Interviewer: The target is the phosphocarrier protein HPr from Chloroflexota: MEERVVRIRHPLGLHARPAADFYRKTREFRSRITVRNISRRFSVELPVSPLNLLQLGAAQGHQVLIRAEGEDEREAVTALARLLDQLAAEE

The starting antibody Fv, with heavy (HC) and light (LC) chains each numbered sequentially, is: VH: QVQLVQSGAEVKKPGASVKVSCKASGYTSDNDFIHWVRQAPGQGLEWMGRILPAVGSAKYAPRLQDRVTMTRDTSTSTVYMELSSLRSEDTAVYYCARLYDSFEIDYWGQGTTVTVSS VL: DVVMTQSPLSLPVTLGQPASISCKSSQSVSIGDGNSYLHWFQQRPGQSPRRLIYKASNRDSGVPDRFSGSGSGTDFTLKISRVEAEDVGVYYCMQDIQSPYTFGQGTRLEIK

Modelled complex:
């Protein structure tokens, strides 16, 4: 199992467009992927879906935990973390 | 500047436990893994495990997993490595390190000497 | 476990001359992202280790450009183009493709 934590730096947070892009990216991997907004006190790990990503409530400054388990787990967390990190750079 | 400051040297008897602290100062992120690496006298480096301070999750070297525990206190930016059932072959310098693959330079603590003698 | 084998284990070098250290892994340390998860560390006498090279060929900030890394798959090389007195120490390769992360045995570089 591999994991990464990424701080959301975009002013709009993990909003609809980047949430959809994140979900689409997860389909390139065979690993089981979960997400959690660890900045929220009672958050839980959720499987990645368009609805679950929006329900994270990941605002600017929040930390998102990405976990992947499978044969491509290292590749998955690396790519997904980069995608979220690049979100702020594209503004 | 990031600095990792470790607790002082320890002398222990076989069968005891030791808990080494590693405090981050300067700019630090609990999103970065903290690794523990040890080096027996005159020997090479051995990876013991890593902890992700933001979550407290740890991964241990299989050879040590029955005796090692890594924990954190995010309020003080400190991680801990505890090694139980000490043996003479556990005599080593124990380093904590932030080892990240592409975003920032690595940082190592100054090392903590643990001596296990009967 | 991925076994990391370094050669030579002892490397006496004349000041100003090049040095080359080999590291071979028992299995590939590369994955489909185009990276090799092989890193080089330097440990000067009495000091903590310091990373020189990450992902086979990327020099860390503040590392002199006389240090370079190359290789892929299972075969990797650290080169020092012109050895200086401050380069004395032990050099380790390390893989972090899979747990447990493992180091080579170390190569002791000394000035002859």
């Amino acid at each position: 199992m591999e994991e990464r934590v990424v701080r959301i730096r975009h002013p709009l947070g993990l909003h609809a467009r980047p949430a959809a892009d994140f979900y689409r990216k997860t389909r390139e991997f065979r690993s089981r992927i979960t997400v959690r907004n660890i900045s929220r006190r009672f958050s839980v790990e959720l499987p990645v879906s368009p609805l679950n990503l929006l329900q994270l409530g990941a605002a600017q400054g929040h930390q998102v935990l990405i976990r992947a388990e499978g044969e491509d787990e290292r590749e998955a967390v690396t790519a997904l973390a980069r995608l979220l990190d690049q979100l702020a750079a594209e503004e | 500047q990031v600095q990792l400051v470790q607790s002082g040297a320890e002398v222990k008897k076989p069968g005891a436990s030791v808990k080494v602290s590693c405090k981050a100062s300067g700019y630090t992120s609990d999103n970065d893994f903290i690794h523990w690496v040890r080096q027996a006298p005159g020997q090479g480096l051995e990876w013991m495990g890593r902890i992700l301070p933001a979550v407290g999750s740890a991964k241990y070297a299989p050879r040590l997993q029955d005796r090692v525990t890594m924990t954190r206190d995010t309020s003080t930016s400190t991680v801990y490595m505890e090694l139980s059932s000490l043996r003479s072959e556990d005599t080593a310098v124990y380093y904590c390190a932030r080892l990240y693959d592409s975003f920032e330079i690595d940082y190592w603590g100054q090392g903590t000497t643990v001596t296990v003698s009967s | 476990d991925v076994v990391m084998t370094q050669s030579p284990l002892s490397l006496p070098v004349t000041l100003g001359q090049p040095a080359s250290i080999s590291c071979k892994s028992s299995q590939s340390v590369s994955i489909g992202d185009g990276n090799s998860y092989l890193h080089w560390f330097q440990q000067r006498p009495g000091q903590s280790p310091r990373r020189l090279i990450y992902k086979a060929s990327n020099r860390d900030s503040g590392v002199p450009d006389r240090f370079s890394g190359s290789g892929s798959g299972t075969d990797f090389t650290l080169k020092i183009s012109r050895v200086e007195a401050e380069d004395v120490g032990v050099y380790y390769c390390m893989q972090d493709i899979q747990s447990p992360y493992t180091f080579g045995q170390g190569t002791r570089l000394e000035i002859k």

Designer: All structures and binding outcomes here are computer predictions, not measurements.

Interviewer: Assess whether HC K59→H damages binding.

Designer: It does; predicted binding suffers badly. In CDR-H2, the lysine forms a salt bridge with target E2 and hydrogen-bonds to the backbone of target M1. Histidine, shorter and mostly uncharged, probably cannot replace it, and no reliable pose emerges. The starting design remains our template.

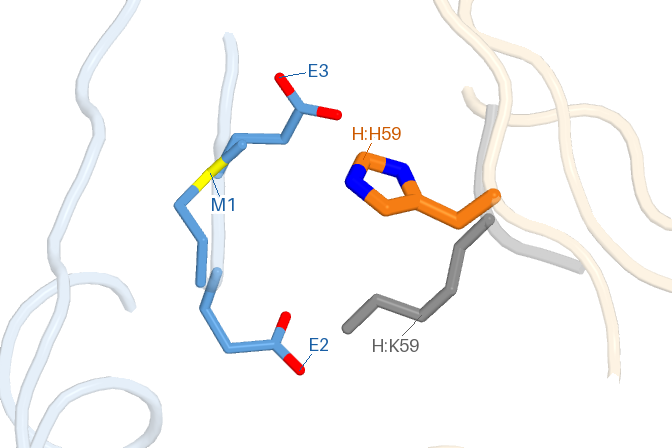
HC K59→H is overlaid on the earlier pose, with the old side chain gray, the new one orange, and target M1, E2 and E3 blue. These views use one predicted model apiece and draw its polar contacts as dashes; a bond that most other predictions lack is treated as absent in the text.

Interviewer: Consider HC K59→F. Does it raise, lower or preserve binding?

Designer: It lowers predicted binding sharply, again leaving the pose uncertain. Phenylalanine has neither a charge for target E2 nor a side-chain hydrogen-bond donor. Both rounds suggest that this position needs a positive charge with reach.

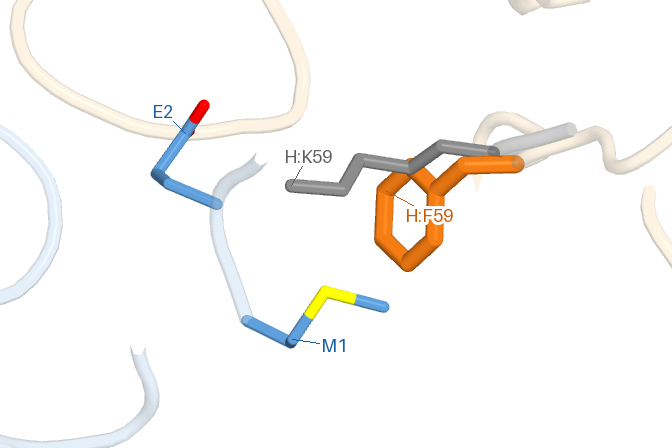
HC K59→F is overlaid on the earlier pose beside target M1 and E2.

Interviewer: If the template acquires HC N31→G, which way does binding move?

Designer: Upward, the model predicts. This CDR-H1 asparagine rests against target V5 and hydrogen-bonds to target Q63, while glycine only grazes them. Elsewhere, LC D33 gains contact with target E75, and HC K59 loses its bond to target M1. Glycine may let the loop settle more comfortably, though the local contacts don't explain the gain. This variant becomes the template.

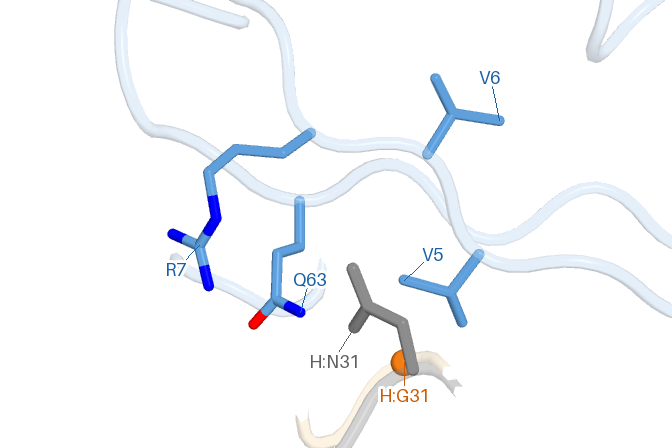
HC N31→G is shown with target V5, V6, R7 and Q63.

Interviewer: Does HC D30→R give the target a stronger partner than the template?

Designer: No, a weaker one is predicted. In the template, this CDR-H1 aspartate hydrogen-bonds to target Q63; arginine finds no lasting partner. The pose shifts so that HC S29 and HC D32 bond to Q63 instead, but HC R50 loses its salt bridge to target E2, and HC L52 and HC S57 let go of target E3. Those losses probably outweigh the gains, so aspartate stays.

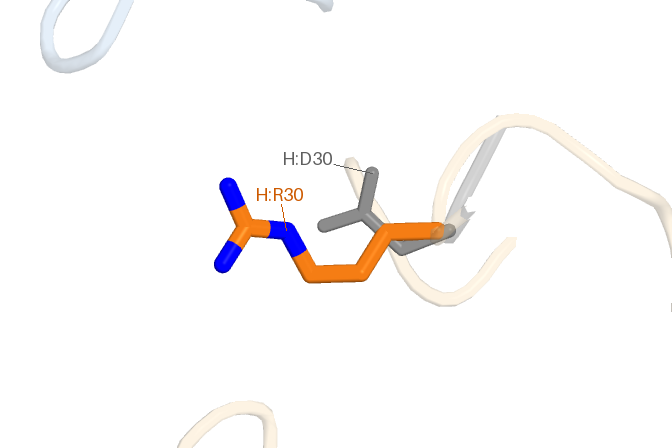
HC D30→R is shown with the old binder overlaid on the new pose and no target residue near enough to draw.

Interviewer: Does LC G32→K leave affinity intact?

Designer: Yes, predicted affinity is about the same. The CDR-L1 glycine's backbone hydrogen-bonds to target E75, whereas lysine makes no persistent contact despite its complementary charge. LC I31 loses its packing against target R74, and LC D33 against E75, but the LC I97 backbone gains a bond to R74, perhaps compensating. The template keeps glycine.

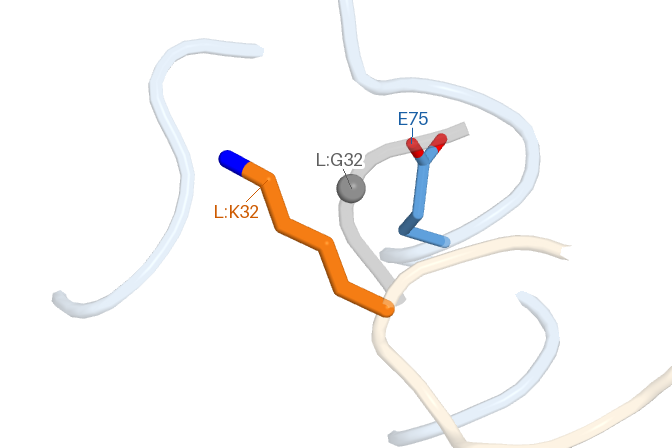
LC G32→K is shown with target E75.

Interviewer: What is the expected outcome of HC V55→T?

Designer: Greatly diminished binding is expected. This CDR-H2 valine lies against L65 on a target strand, and with threonine the model finds no dependable pose. Threonine has nearly the same shape but trades a methyl for a hydroxyl, which probably suits that hydrophobic neighbor poorly. Valine stays.

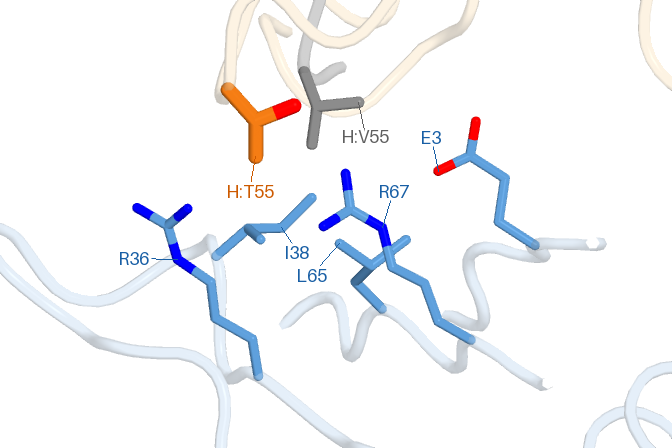
HC V55→T is shown with target E3, R36, I38, L65 and R67.

Interviewer: Assess whether HC L52→V damages binding.

Designer: It does; modelled binding suffers severely. The leucine, also in CDR-H2, lies across target strand residues E3 and V5. Valine gives no trustworthy pose. It is still hydrophobic, but shorter and branched nearer the backbone, so it may not reach that surface. The template is unchanged.

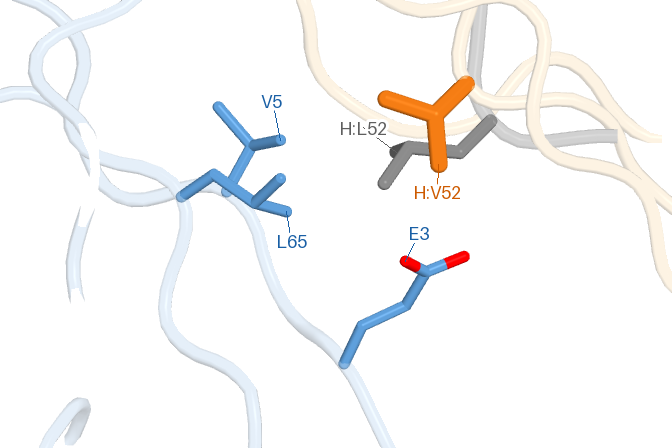
HC L52→V is shown with target E3, V5 and L65.

Interviewer: Consider HC V55→I. Does it raise, lower or preserve binding?

Designer: It lowers predicted binding. Isoleucine keeps the contact with target L65 and adds target I38, so contacts alone don't explain the drop. Alongside threonine's larger loss, it suggests a site that prefers a nonpolar side chain and has little spare room. We keep valine.

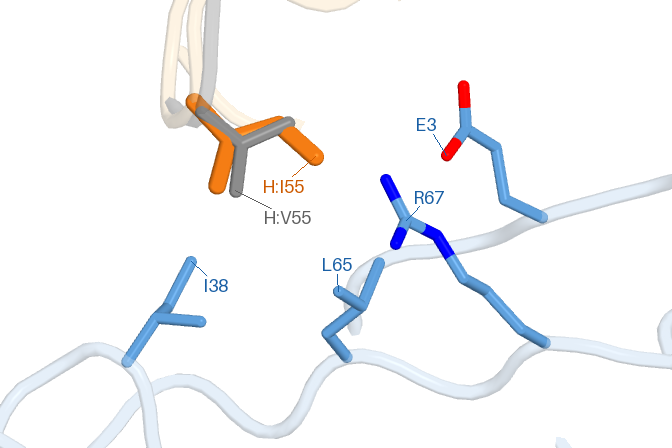
HC V55→I is shown with target E3, I38, L65 and R67.

Interviewer: If the template acquires HC Y100→D, which way does binding move?

Designer: Upward, according to the prediction. Neither residue at this CDR-H3 position holds a steady contact with the target, so no direct interaction accounts for it. Aspartate might benefit from longer-range attraction to target R4 and R74, but that is only an inference. The substitution joins HC N31→G in the template.

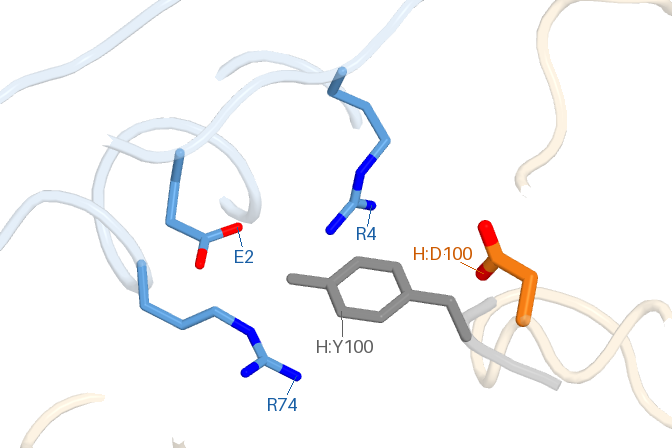
HC Y100→D is shown with target E2, R4 and R74.

Interviewer: Does HC L52→G give the target a stronger partner?

Designer: No, a far weaker one is predicted. Glycine removes the side chain that covers target E3 and V5, and the pose becomes uncertain. As with valine, lost packing is the likely cost, perhaps compounded by a looser loop. Leucine stays.

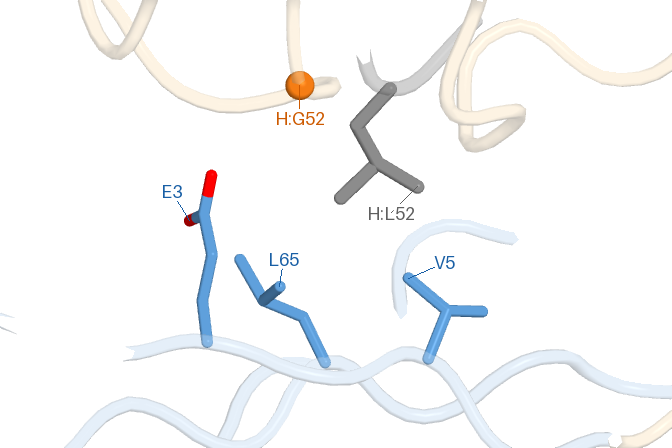
HC L52→G is shown with target E3, V5 and L65.

Interviewer: Does HC L52→F leave affinity intact?

Designer: No, computed affinity drops steeply. Leucine's fit against target E3 and V5 gives way to no convincing pose, so the template stands. Since a larger aromatic ring fails along with the smaller residues, shape seems to matter here beyond hydrophobicity.

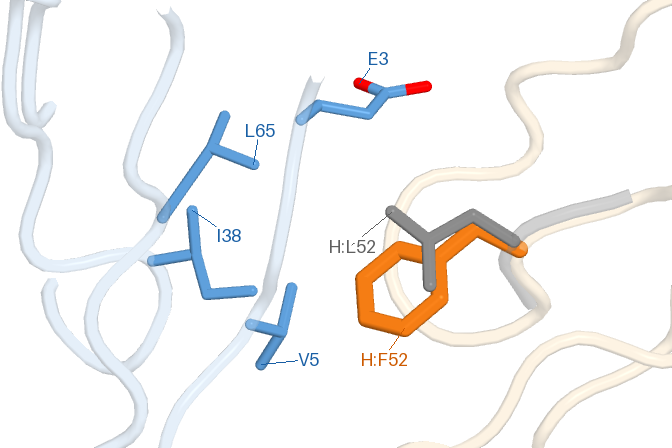
HC L52→F is overlaid on the earlier pose beside target E3, V5, I38 and L65.

Interviewer: What is the expected outcome of HC V55→T on the current template?

Designer: Much weaker predicted binding. Here valine only brushes target I38, L65 and R67, and threonine brushes target R36, L65 and R67 in a shifted pose. HC L52 moves from target E3 to L65 and HC A54 meets target I38, while HC R50 loses target E2 and LC I31 loses target R74. Even in this lightly touching position, a hydroxyl appears to unsettle the wider interface. Valine stays.

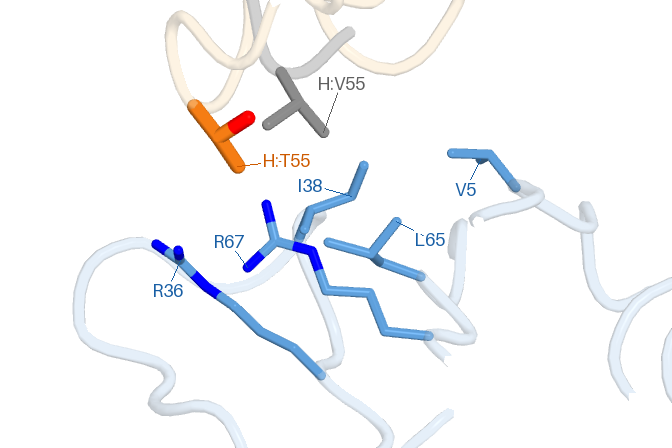
HC V55→T is shown with target V5, R36, I38, L65 and R67.

Interviewer: Assess whether LC I97→L damages binding.

Designer: It doesn't; predicted binding improves. The CDR-L3 isoleucine hardly reaches R74 on the target helix, whereas leucine packs against it. Moving the branch farther from the backbone probably gives a better fit to the arginine, whose long hydrocarbon stem can serve as a packing surface. The template takes this substitution.

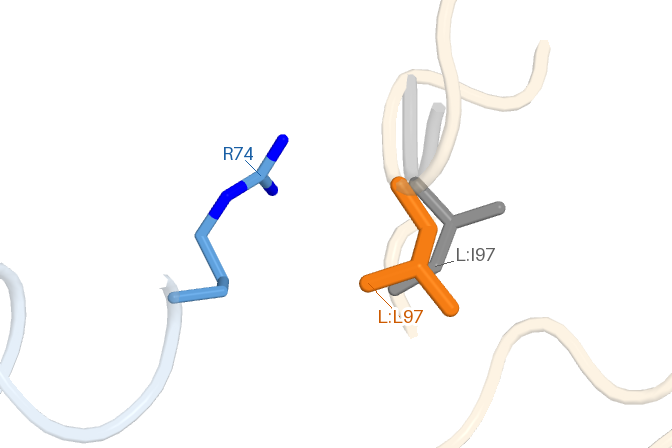
LC I97→L is shown with target R74.

Interviewer: Consider LC L97→F. Does it raise, lower or preserve binding?

Designer: It lowers modelled binding greatly. Leucine's packing against target R74 dwindles to a glancing touch. The rigid ring, like isoleucine, apparently cannot follow the arginine as closely, so we retain leucine.

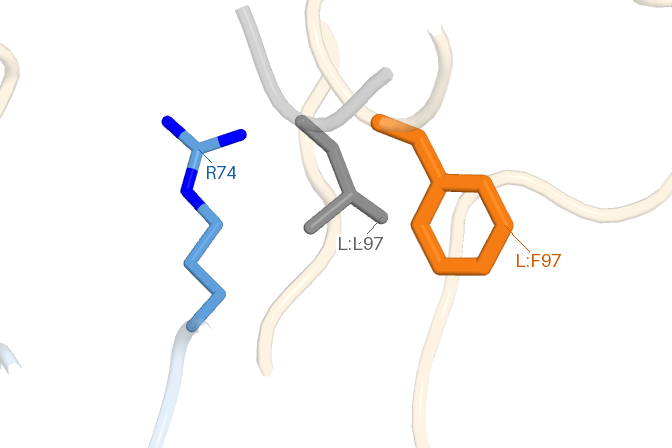
LC L97→F is shown with target R74.

Interviewer: If this template acquires HC L52→F, which way does binding move?

Designer: Far downward, the model predicts. Leucine still sits against target E3 and V5, and phenylalanine again yields no reliable pose. The improved light-chain packing evidently cannot compensate, and the template stays as it is.

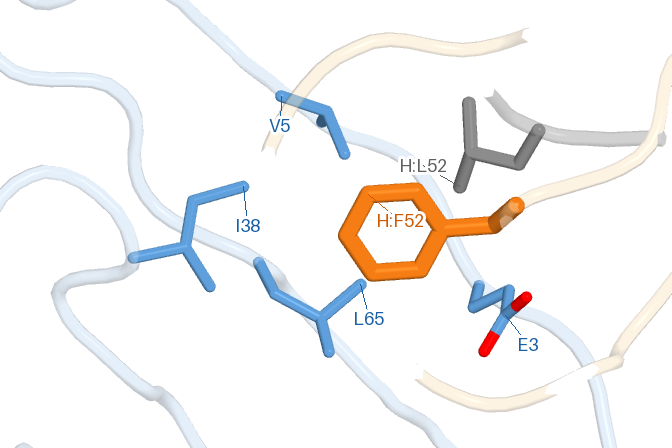
HC L52→F is shown with target E3, V5, I38 and L65.

Interviewer: Does HC S57→D give the target a stronger partner?

Designer: No, a much weaker one is predicted. The CDR-H2 serine hydrogen-bonds to target E3. Aspartate, probably repelled by that glutamate, forms a salt bridge with target R67 in a shifted pose. HC R50 switches from target E2 to E3, HC L52 leaves target E3 for L65, and HC D30 loses target Q63. The new pairings apparently don't repay the disruption, so serine stays.

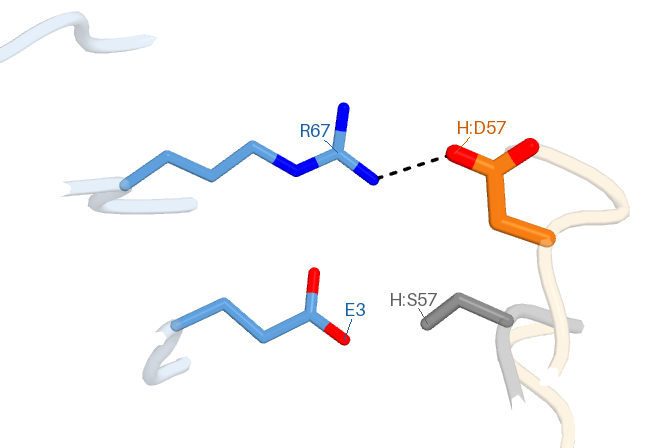
HC S57→D is shown with target E3 and R67.

Interviewer: Which design ranks best overall?

Designer: The one carrying HC N31→G/HC Y100→D/LC I97→L, predicted to bind far better than the start, with a confidently modelled interface. Its sequence is: VH: QVQLVQSGAEVKKPGASVKVSCKASGYTSDGDFIHWVRQAPGQGLEWMGRILPAVGSAKYAPRLQDRVTMTRDTSTSTVYMELSSLRSEDTAVYYCARLDDSFEIDYWGQGTTVTVSS VL: DVVMTQSPLSLPVTLGQPASISCKSSQSVSIGDGNSYLHWFQQRPGQSPRRLIYKASNRDSGVPDRFSGSGSGTDFTLKISRVEAEDVGVYYCMQDLQSPYTFGQGTRLEIK

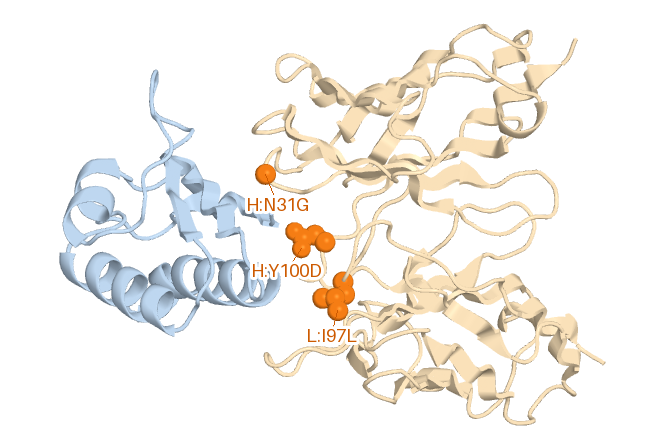
The final complex shows the target in pale blue and the binder in pale orange, with side chains that differ from the start as orange spheres.

Interviewer: What does this target want from a binder?

Designer: The predictions favor a heavy chain matched to the target's strands. HC R50 and HC K59 supply positive charge for target E2, HC S57 offers a small hydrogen-bond donor to target E3, and HC D30 accepts a hydrogen bond from target Q63. Packing comes from HC F33 against target E3, HC L52 across target E3 and V5, and the compact, nonpolar HC V55 beside target I38. Glycine at HC 31 and aspartate at HC 100 are also favored, for less clear reasons.

On the target helix, they favor surrounding R74 with LC I31, LC Y37 and LC L97, with a backbone hydrogen bond from LC D96, while LC I31 and LC D33 lie against target E75.

They argue against histidine or phenylalanine at HC 59, resizing HC L52, adding polarity or bulk at HC 55, aspartate at HC 57, arginine at HC 30 and phenylalanine at LC 97. New contacts are a poor trade in these models when they shift the binder off its hold on target E2 and E3.